# Nanobody substitutions against a DUF6318 domain-containing protein

The nanobody covered a helix, the loop that follows it and part of the neighbouring strands on its target, a DUF6318 domain-containing protein from an unclassified Aeromicrobium. All structures and binding changes described here were predicted by computer, and none was measured in the lab.

Target sequence, possibly one domain of the protein: MPPQASEDSPEGAAAFVKHYVDVFNYAAATGDVDELSRLSSPDCEGCQKYASKFRAIYSGGDRIAEKLWTLSDSDLLISRHMRVTAVINVNKGHGQTQPYKFNFDLPNEAPFVVEQLTLEETS

Starting nanobody (VHH, 116 residues): QVQLVESGGGLVQPGGRLRLSCAASGFTEPPWLMQWYRQSPGTERELVAAITAIGGGTDYGDSVKGRFTISRDNAKTTVYLEMNSLKPEDTATYYCSAFLGILEYWGRGTQVTVSS

Predicted complex (target, then binder):
Amino acid sequence: MPPQASEDSPEGAAAFVKHYVDVFNYAAATGDVDELSRLSSPDCEGCQKYASKFRAIYSGGDRIAEKLWTLSDSDLLISRHMRVTAVINVNKGHGQTQPYKFNFDLPNEAPFVVEQLTLEETS
Amino acid sequence: QVQLVESGGGLVQPGGRLRLSCAASGFTEPPWLMQWYRQSPGTERELVAAITAIGGGTDYGDSVKGRFTISRDNAKTTVYLEMNSLKPEDTATYYCSAFLGILEYWGRGTQVTVSS
Repeated sequence: MPPQASEDSPEGAAAFVKHYVDVFNYAAATGDVDELSRLSSPDCEGCQKYASKFRAIYSGGDRIAEKLWTLSDSDLLISRHMRVTAVINVNKGHGQTQPYKFNFDLPNEAPFVVEQLTLEETS
Repeated sequence: QVQLVESGGGLVQPGGRLRLSCAASGFTEPPWLMQWYRQSPGTERELVAAITAIGGGTDYGDSVKGRFTISRDNAKTTVYLEMNSLKPEDTATYYCSAFLGILEYWGRGTQVTVSS
């Protein structure tokens, strides 16, 4: 984990979420969810859902062939309540991507873990 | 619009059989993972069975191994759960789910009741 991602600051929170996206993509590409789970609270249902789905897909012999999440620095918003909102371009296969807003709820201070991961409703 | 519709639930005596179906519509490609879950009142939702899109690999909850079989049709739009040797403990609402990309989709559920 990059050192900045451990800093007790808004910049540290943003760096942590960028690192989390990299770890998410690693789990999706390999089925190895150990680090994703370590960076996630056991009570984070959204986090644990993705970890369990990746585990199930790979134990069943399938693979996810493409990088799922793409994030740029300009797509992050840190709220006053240590919620990082990210616009993540999700690869849907067949050359198509779609932007989704995800909320990453973090503790008020370092060390960071994702306490809740939610997808903003689009309707 | 994506839609999952379960059917085949009902009342059956212990030792009986049922076949649940989950018809998926609105997907542009086969969901990567389709699953059956069940939930009884006062309990947490429990994974029953899972099947993958390409390899067709299956997995089962410990309490149903050897009795239940998950399968998909050739078009990969319908998932089945063959339930044999049913027990009162299998009484629950059974839910179909599908996972594709980053989204998980759920049906409304179908009731299975195993009682004499």

Numbering runs sequentially along each chain and follows no antibody scheme. Each step made substitutions in the template, meaning the best binder design up to that point.

## 1. p.Gly55Tyr

Binder Gly55, in CDR2, made a backbone hydrogen bond to target Asp62. Predicted binding after p.Gly55Tyr was better than that of the template, and the substitution was carried forward. The tyrosine kept the bond and lay against target Gly61 and Asp62, while binder Ile54 also gained contact with Asp62. Having a side chain here probably helped by covering more of the target loop.

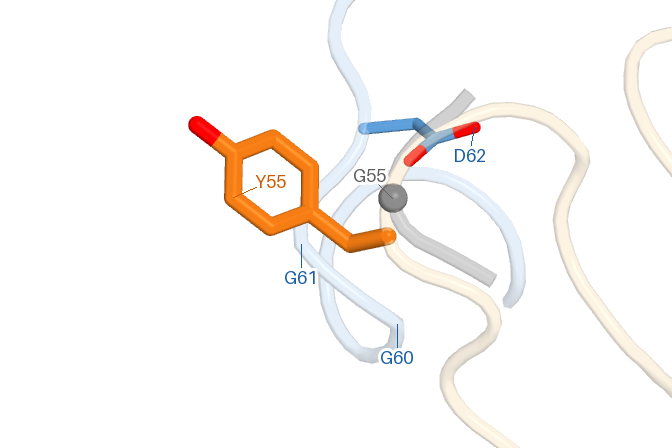
Close-up of p.Gly55Tyr, with the old residue in gray, the new side chain in orange and target Gly60, Gly61 and Asp62 in blue. These views use one predicted model apiece and draw its polar contacts as dashes; the description keeps to bonds found in a majority of the models.

## 2. p.Ile102Arg + p.Leu103Val

In CDR3, binder Ile102 made a backbone hydrogen bond to target Tyr50 and nestled among target Tyr50, Leu68, Trp69, Val90, Tyr100, Phe102 and Leu119. Binder Leu103 touched target Tyr100. Judged against the template, the variant's modelled hold was far looser, and it was dropped. No reliable binding arrangement emerged. Burying a charged arginine in a hydrophobic pocket was a plausible cause, although neither substitution was tested alone.

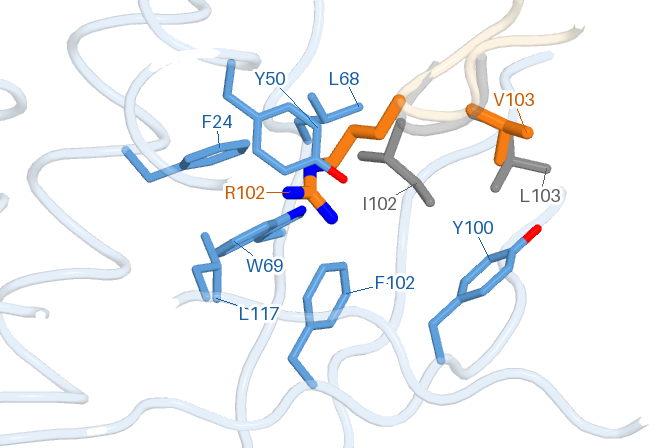
The p.Ile102Arg + p.Leu103Val variant laid onto the template's pose, with target residues including Tyr50, Trp69, Tyr100 and Phe102.

## 3. p.Tyr55Thr

Binder Tyr55 rested on target Gly61 and Asp62, with a backbone hydrogen bond to the latter. Essentially no change in binding was predicted for p.Tyr55Thr, so the template stayed. Threonine kept the Gly61 contact and the backbone bond and added hydrogen bonds to both target residues, but binder Thr52 and Gly57 lost theirs to target Gly60. The gains and losses may have cancelled.

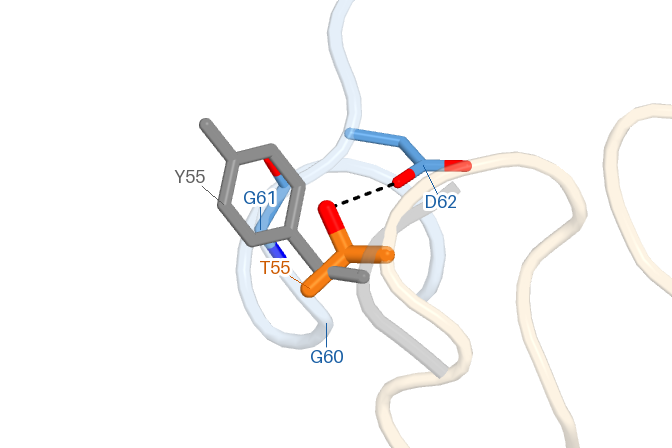
Close-up of p.Tyr55Thr with target Gly60, Gly61 and Asp62.

## 4. p.Tyr55Phe

This step removed the hydroxyl from binder Tyr55, which lay against target Gly61 and Asp62. Our calculations indicated that p.Tyr55Phe was about neutral toward complex formation, and tyrosine was retained. Phenylalanine made the same contacts, suggesting that the hydroxyl contributed little.

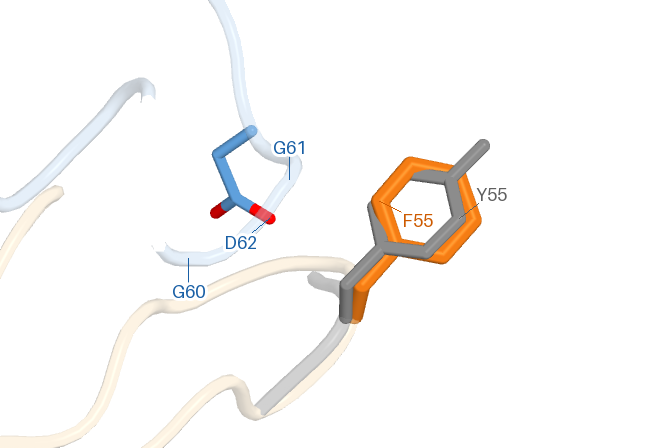
Close-up of p.Tyr55Phe with target Gly60, Gly61 and Asp62.

## 5. p.Thr52Pro

Binder Thr52, in CDR2, fitted against target Ile57, Gly60 and Asp62, hydrogen bonding to Asp62 and the Gly60 backbone. The predicted affinity of the proline variant came out far behind the template's, and it was discarded. Both bonds and the Ile57 contact disappeared, and CDR3 contacts shifted. Proline has neither a hydroxyl nor a backbone NH, and its ring may also have distorted CDR2.

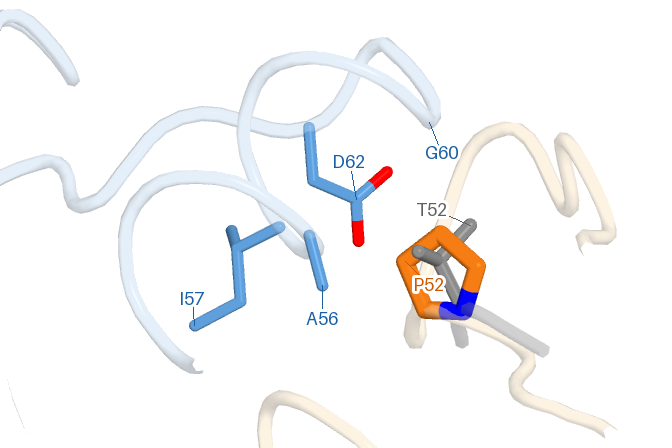
Close-up of p.Thr52Pro with target Ala56, Ile57, Gly60 and Asp62.

## 6. p.Ala53Leu

Binder Ala53, in CDR2, met target Asp62 through a backbone hydrogen bond. Computed binding after p.Ala53Leu was on par with that of the template, which was kept. The bond persisted, and binder Glu104 picked up a contact with target Lys49. Leucine itself found nothing new to touch, probably explaining why its bulk made little difference.

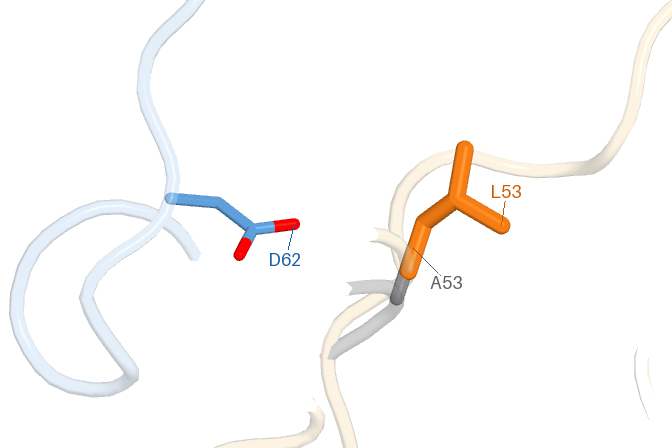
Close-up of p.Ala53Leu with target Asp62.

## 7. p.Glu29Tyr + p.Ile54Tyr

Binder Glu29, in CDR1, only grazed target Lys92, while binder Ile54, in CDR2, touched target Asp62 and made a backbone hydrogen bond to it. Judged against the template, the variant's predicted hold was neither firmer nor looser, and it was not adopted. Binder Tyr29 reached target His94 and binder Tyr54 preserved the isoleucine's contacts, but binder Thr52 lost its hydrogen bond to Asp62. That loss may have offset a gain at the rim.

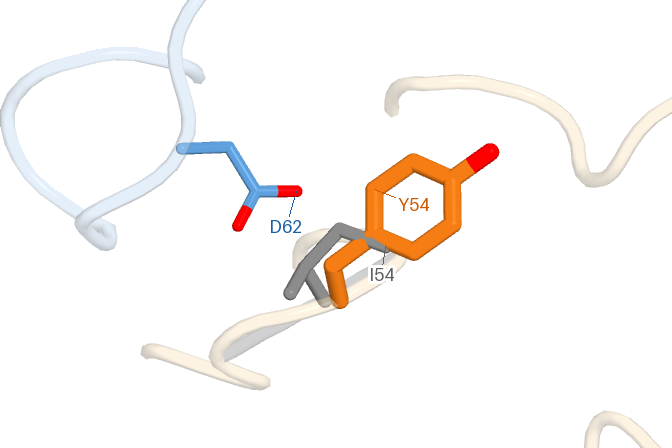
Close-up of p.Ile54Tyr with target Asp62.

## 8. p.Ala53Gly + p.Ile102Val

Binder Ala53 made a backbone hydrogen bond to target Asp62, and binder Ile102 occupied the hydrophobic pocket beside target Tyr50. The computed change in binding was an increase, and both substitutions entered the template.

Glycine kept the Asp62 bond. Valine kept the backbone bond to Tyr50 and touched target Tyr50, Trp69, Val90, Tyr100 and Phe102, but no longer Leu68 or Leu119. Binder Thr52 and Gly57 lost their hydrogen bonds to target Gly60. These contacts did not explain the gain, which could not be assigned to either substitution.

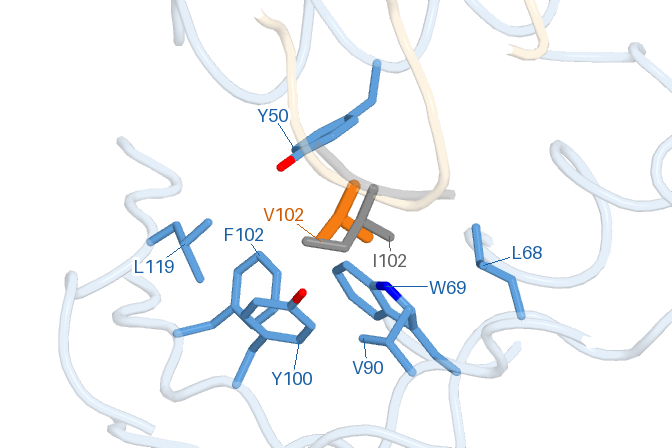
Close-up of p.Ile102Val with target Tyr50, Leu68, Trp69, Val90, Tyr100, Phe102 and Leu119.

## 9. p.Leu103Asp

Binder Leu103, in CDR3, leaned on target Tyr100 and Leu119. Our calculations indicated that p.Leu103Asp was roughly neutral toward complex formation, so leucine stayed. Aspartate formed a salt bridge with target Lys92 and both touched and hydrogen bonded to Tyr100. These polar interactions apparently made up for the lost hydrophobic contact.

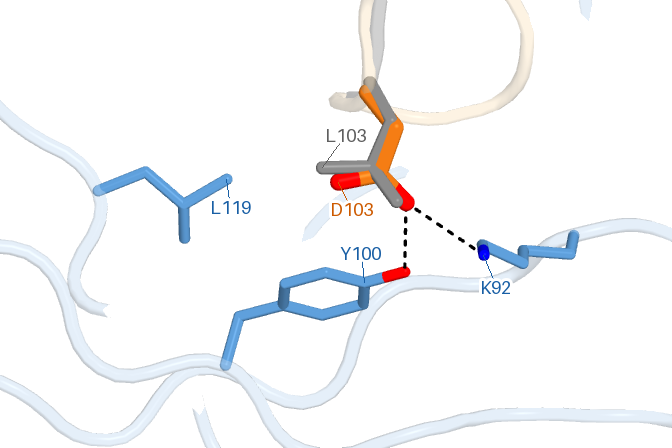
Close-up of p.Leu103Asp with target Lys92, Tyr100 and Leu119.

## 10. p.Leu33Ala + p.Phe99Tyr

Both binder residues sat on the target helix: Leu33, in CDR1, against target Lys53, Ala56 and Ile57, and Phe99, in CDR3, against target Tyr50, Lys53 and Ile57. The variant's expected affinity came out far behind the template's, and it was dropped. It could not be placed on the target with confidence. Alanine may have left a cavity, or the added hydroxyl may have been buried without a partner; the two effects were not separated.

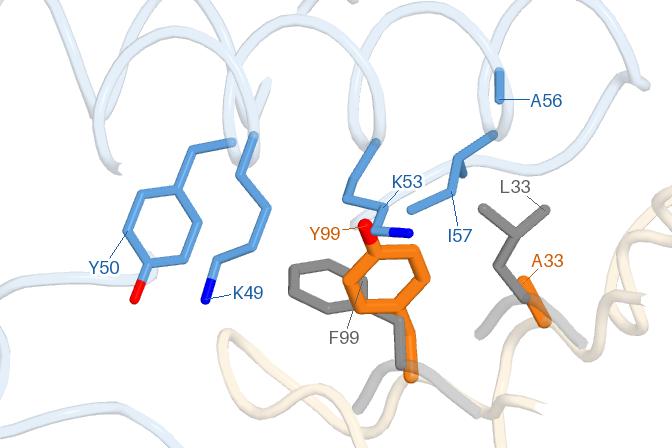
The p.Leu33Ala + p.Phe99Tyr variant laid onto the template's pose, with target Lys49, Tyr50, Lys53, Ala56 and Ile57.

## 11. p.Glu29Asp

Binder Glu29 lightly brushed target Lys92 and His94. Predicted binding after p.Glu29Asp was on par with that of the template, which remained in place. The shorter acid made only glancing contact with target His94 and Gln96, so the position was probably too peripheral to matter much.

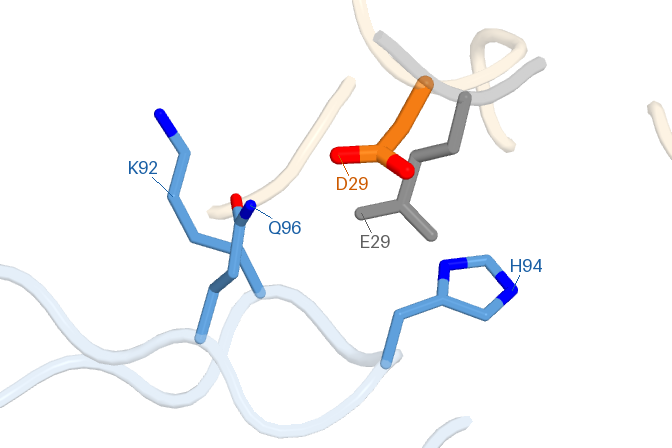
Close-up of p.Glu29Asp with target Lys92, His94 and Gln96.

## 12. p.Thr52Leu

Binder Thr52 still touched target Ile57, Gly60 and Asp62 and hydrogen bonded to Asp62. Judged against the template, the leucine variant's computed hold was far looser, and threonine was kept. The prediction gave no trustworthy complex. Leucine is larger and, like proline, lacks a hydroxyl, suggesting that this spot needed a compact side chain able to hydrogen bond.

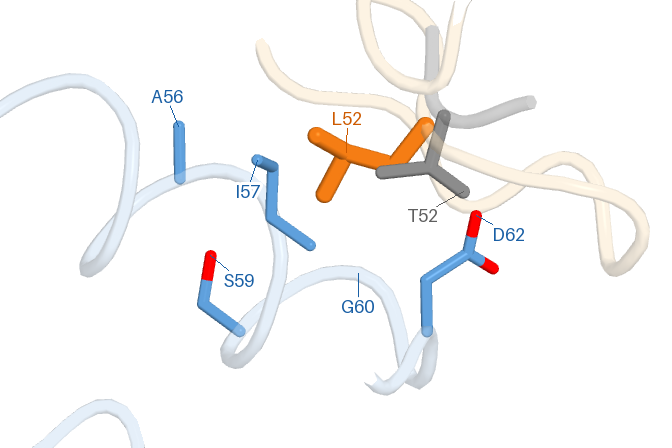
The p.Thr52Leu variant laid onto the template's pose, with target Ala56, Ile57, Ser59, Gly60 and Asp62.

## 13. p.Gly101Tyr

Binder Gly101, in CDR3, scarcely reached target Leu68. An increase in binding was predicted for p.Gly101Tyr, and the variant became the template. Tyrosine settled against target Val90 and Lys92 and hydrogen bonded to the Lys92 backbone. It likely helped by extending the interface along a strand that glycine could not reach.

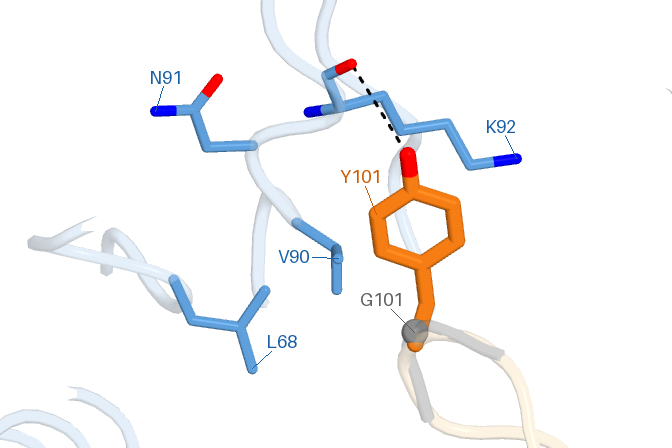
Close-up of p.Gly101Tyr with target Leu68, Val90, Asn91 and Lys92.

## 14. p.Gly57Gln

Binder Gly57, in CDR2, made marginal contact with target Gly60. Our calculations indicated that p.Gly57Gln disfavored complex formation, so it was not kept. Glutamine pressed against Gly60, and contacts appeared elsewhere with target Phe54, Asn91 and His94. However, binder Leu33 and Thr52 both lost touch with target Ile57, and Thr52 with Gly60 too. The added side chain may have wedged the binder away from the helix end.

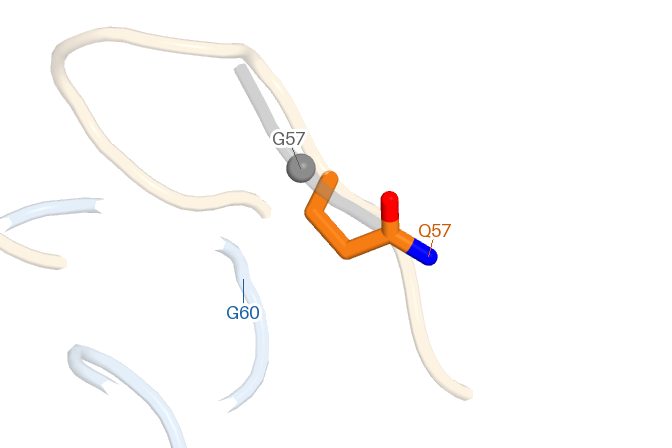
Close-up of p.Gly57Gln with target Gly60.

## 15. p.Gln35Asp + p.Phe99Trp

Binder Gln35, in CDR1, hydrogen bonded to target Lys53, and binder Phe99 lay across target Tyr50, Lys53 and Ile57. Set against the template, the variant's predicted affinity came out far behind, and it was discarded. Its position on the target was too uncertain to assign contacts. Although aspartate can pair with lysine, it may have been too short here, or tryptophan too bulky; either or both could have been responsible.

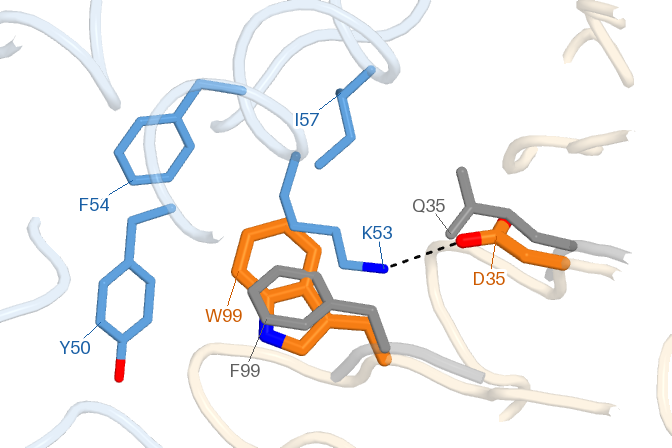
Close-up of p.Gln35Asp + p.Phe99Trp with target Tyr50, Lys53, Phe54 and Ile57.

## 16. p.Gly53Ser + p.Tyr101Asp

Binder Gly53 made a backbone hydrogen bond to target Asp62, while binder Tyr101 covered target Val90 and Lys92 and bonded to the Lys92 backbone. Modelled binding after this pair was far worse than that of the template, which stayed.

Serine kept the Asp62 bond. Aspartate touched Lys92 and formed a salt bridge with it, but lost Val90 and the backbone bond, and binder Leu33 parted from target Ile57. A salt bridge may have been a poor replacement for the ring's contacts, though a contribution from serine could not be excluded.

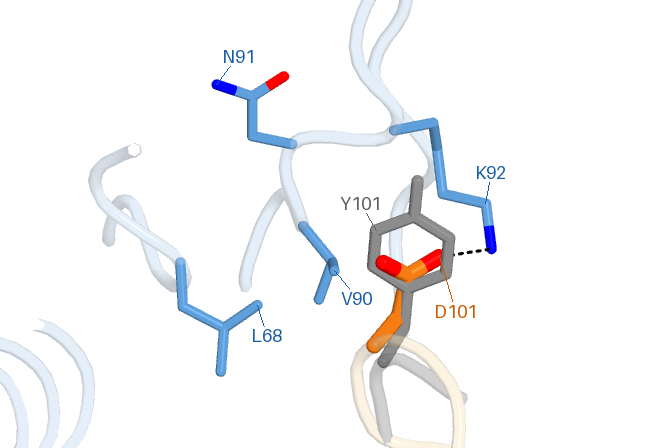
Close-up of p.Tyr101Asp with target Leu68, Val90, Asn91 and Lys92.

## 17. p.Gly53Asn

Binder Gly53 engaged only target Asp62, through its backbone hydrogen bond. Judged against the template, the asparagine variant's predicted hold was neither firmer nor looser, and glycine remained. The bond survived, as it had with every residue tried here, suggesting that this position worked mainly through its backbone.

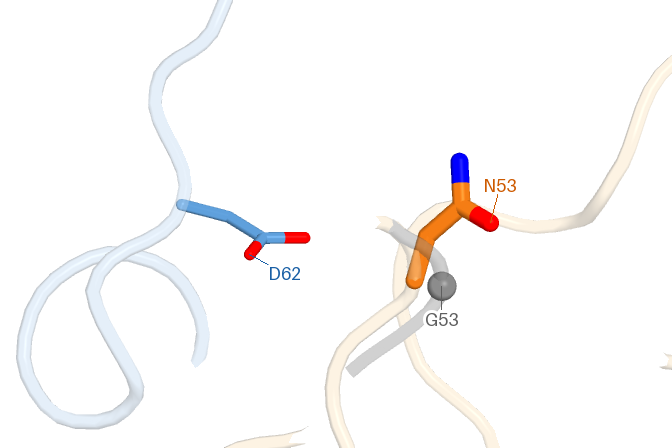
Close-up of p.Gly53Asn with target Asp62.

## 18. p.Gln35Trp

Binder Gln35 hydrogen bonded to target Lys53, as did the binder's framework Tyr37. The computed change in binding for p.Gln35Trp was a large decrease, and the template was retained. Tryptophan lay against Lys53, but both hydrogen bonds vanished. Binder Leu33 lost target Ile57 and binder Tyr101 lost target Val90, while CDR3 gained contacts with target Phe24, Asn91 and Gly93. The bulky ring probably disrupted the lysine's polar surroundings and shifted the binder.

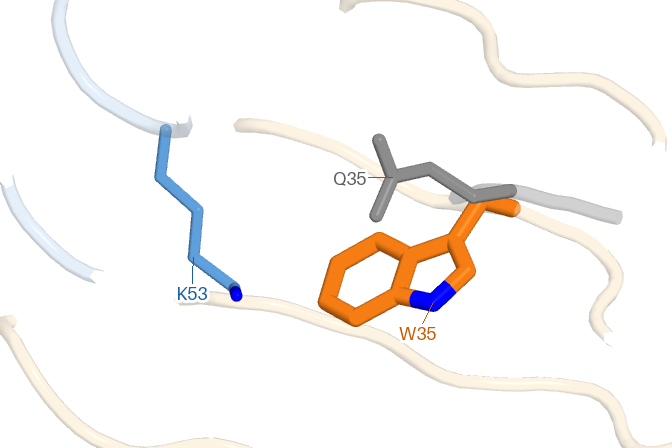
Close-up of p.Gln35Trp with target Lys53.

## Final design

The best design came from step 13 and carried p.Ala53Gly + p.Gly55Tyr + p.Gly101Tyr + p.Ile102Val. Its predicted binding was far better than that of the starting nanobody, and its interface was modelled with confidence.

Final sequence: QVQLVESGGGLVQPGGRLRLSCAASGFTEPPWLMQWYRQSPGTERELVAAITGIYGGTDYGDSVKGRFTISRDNAKTTVYLEMNSLKPEDTATYYCSAFLYVLEYWGRGTQVTVSS

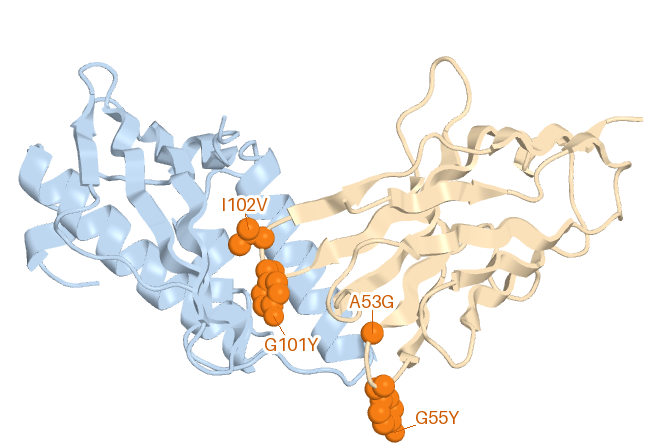
The whole final complex, with the target in pale blue, the binder in pale orange and side chains that differ from the start as orange spheres.

## What this target wants from a binder

On the helix, the predictions favored keeping hydrophobic binder Leu33 and Phe99 over target Lys53 and Ile57, with binder Gln35 and Tyr37 hydrogen bonding to the lysine. Binder Trp32 covered target Ile57, Ile64 and Leu68 but, like Tyr37, was never varied.

At the loop around target Asp62, they favored compact, polar Thr52 in the binder, backbone hydrogen bonds from binder positions 53 to 55, and a side chain at 55, where tyrosine, phenylalanine and threonine served about equally. Toward the strands, they favored binder Tyr101 on target Val90 and Lys92, and an aliphatic residue at binder position 102 in the hydrophobic pocket. Binder positions 29, 53, 54 and 103 tolerated some variation.

The predictions argued against proline or leucine at binder position 52, tryptophan at 35 and glutamine at 57. Less certainly, because they were tried only in pairs, charges at 101 or 102, alanine at 33, aspartate at 35 and larger aromatics at 99 were also disfavored. Overall, the predictions favored added contacts only where the binder's existing fit on the helix stayed intact.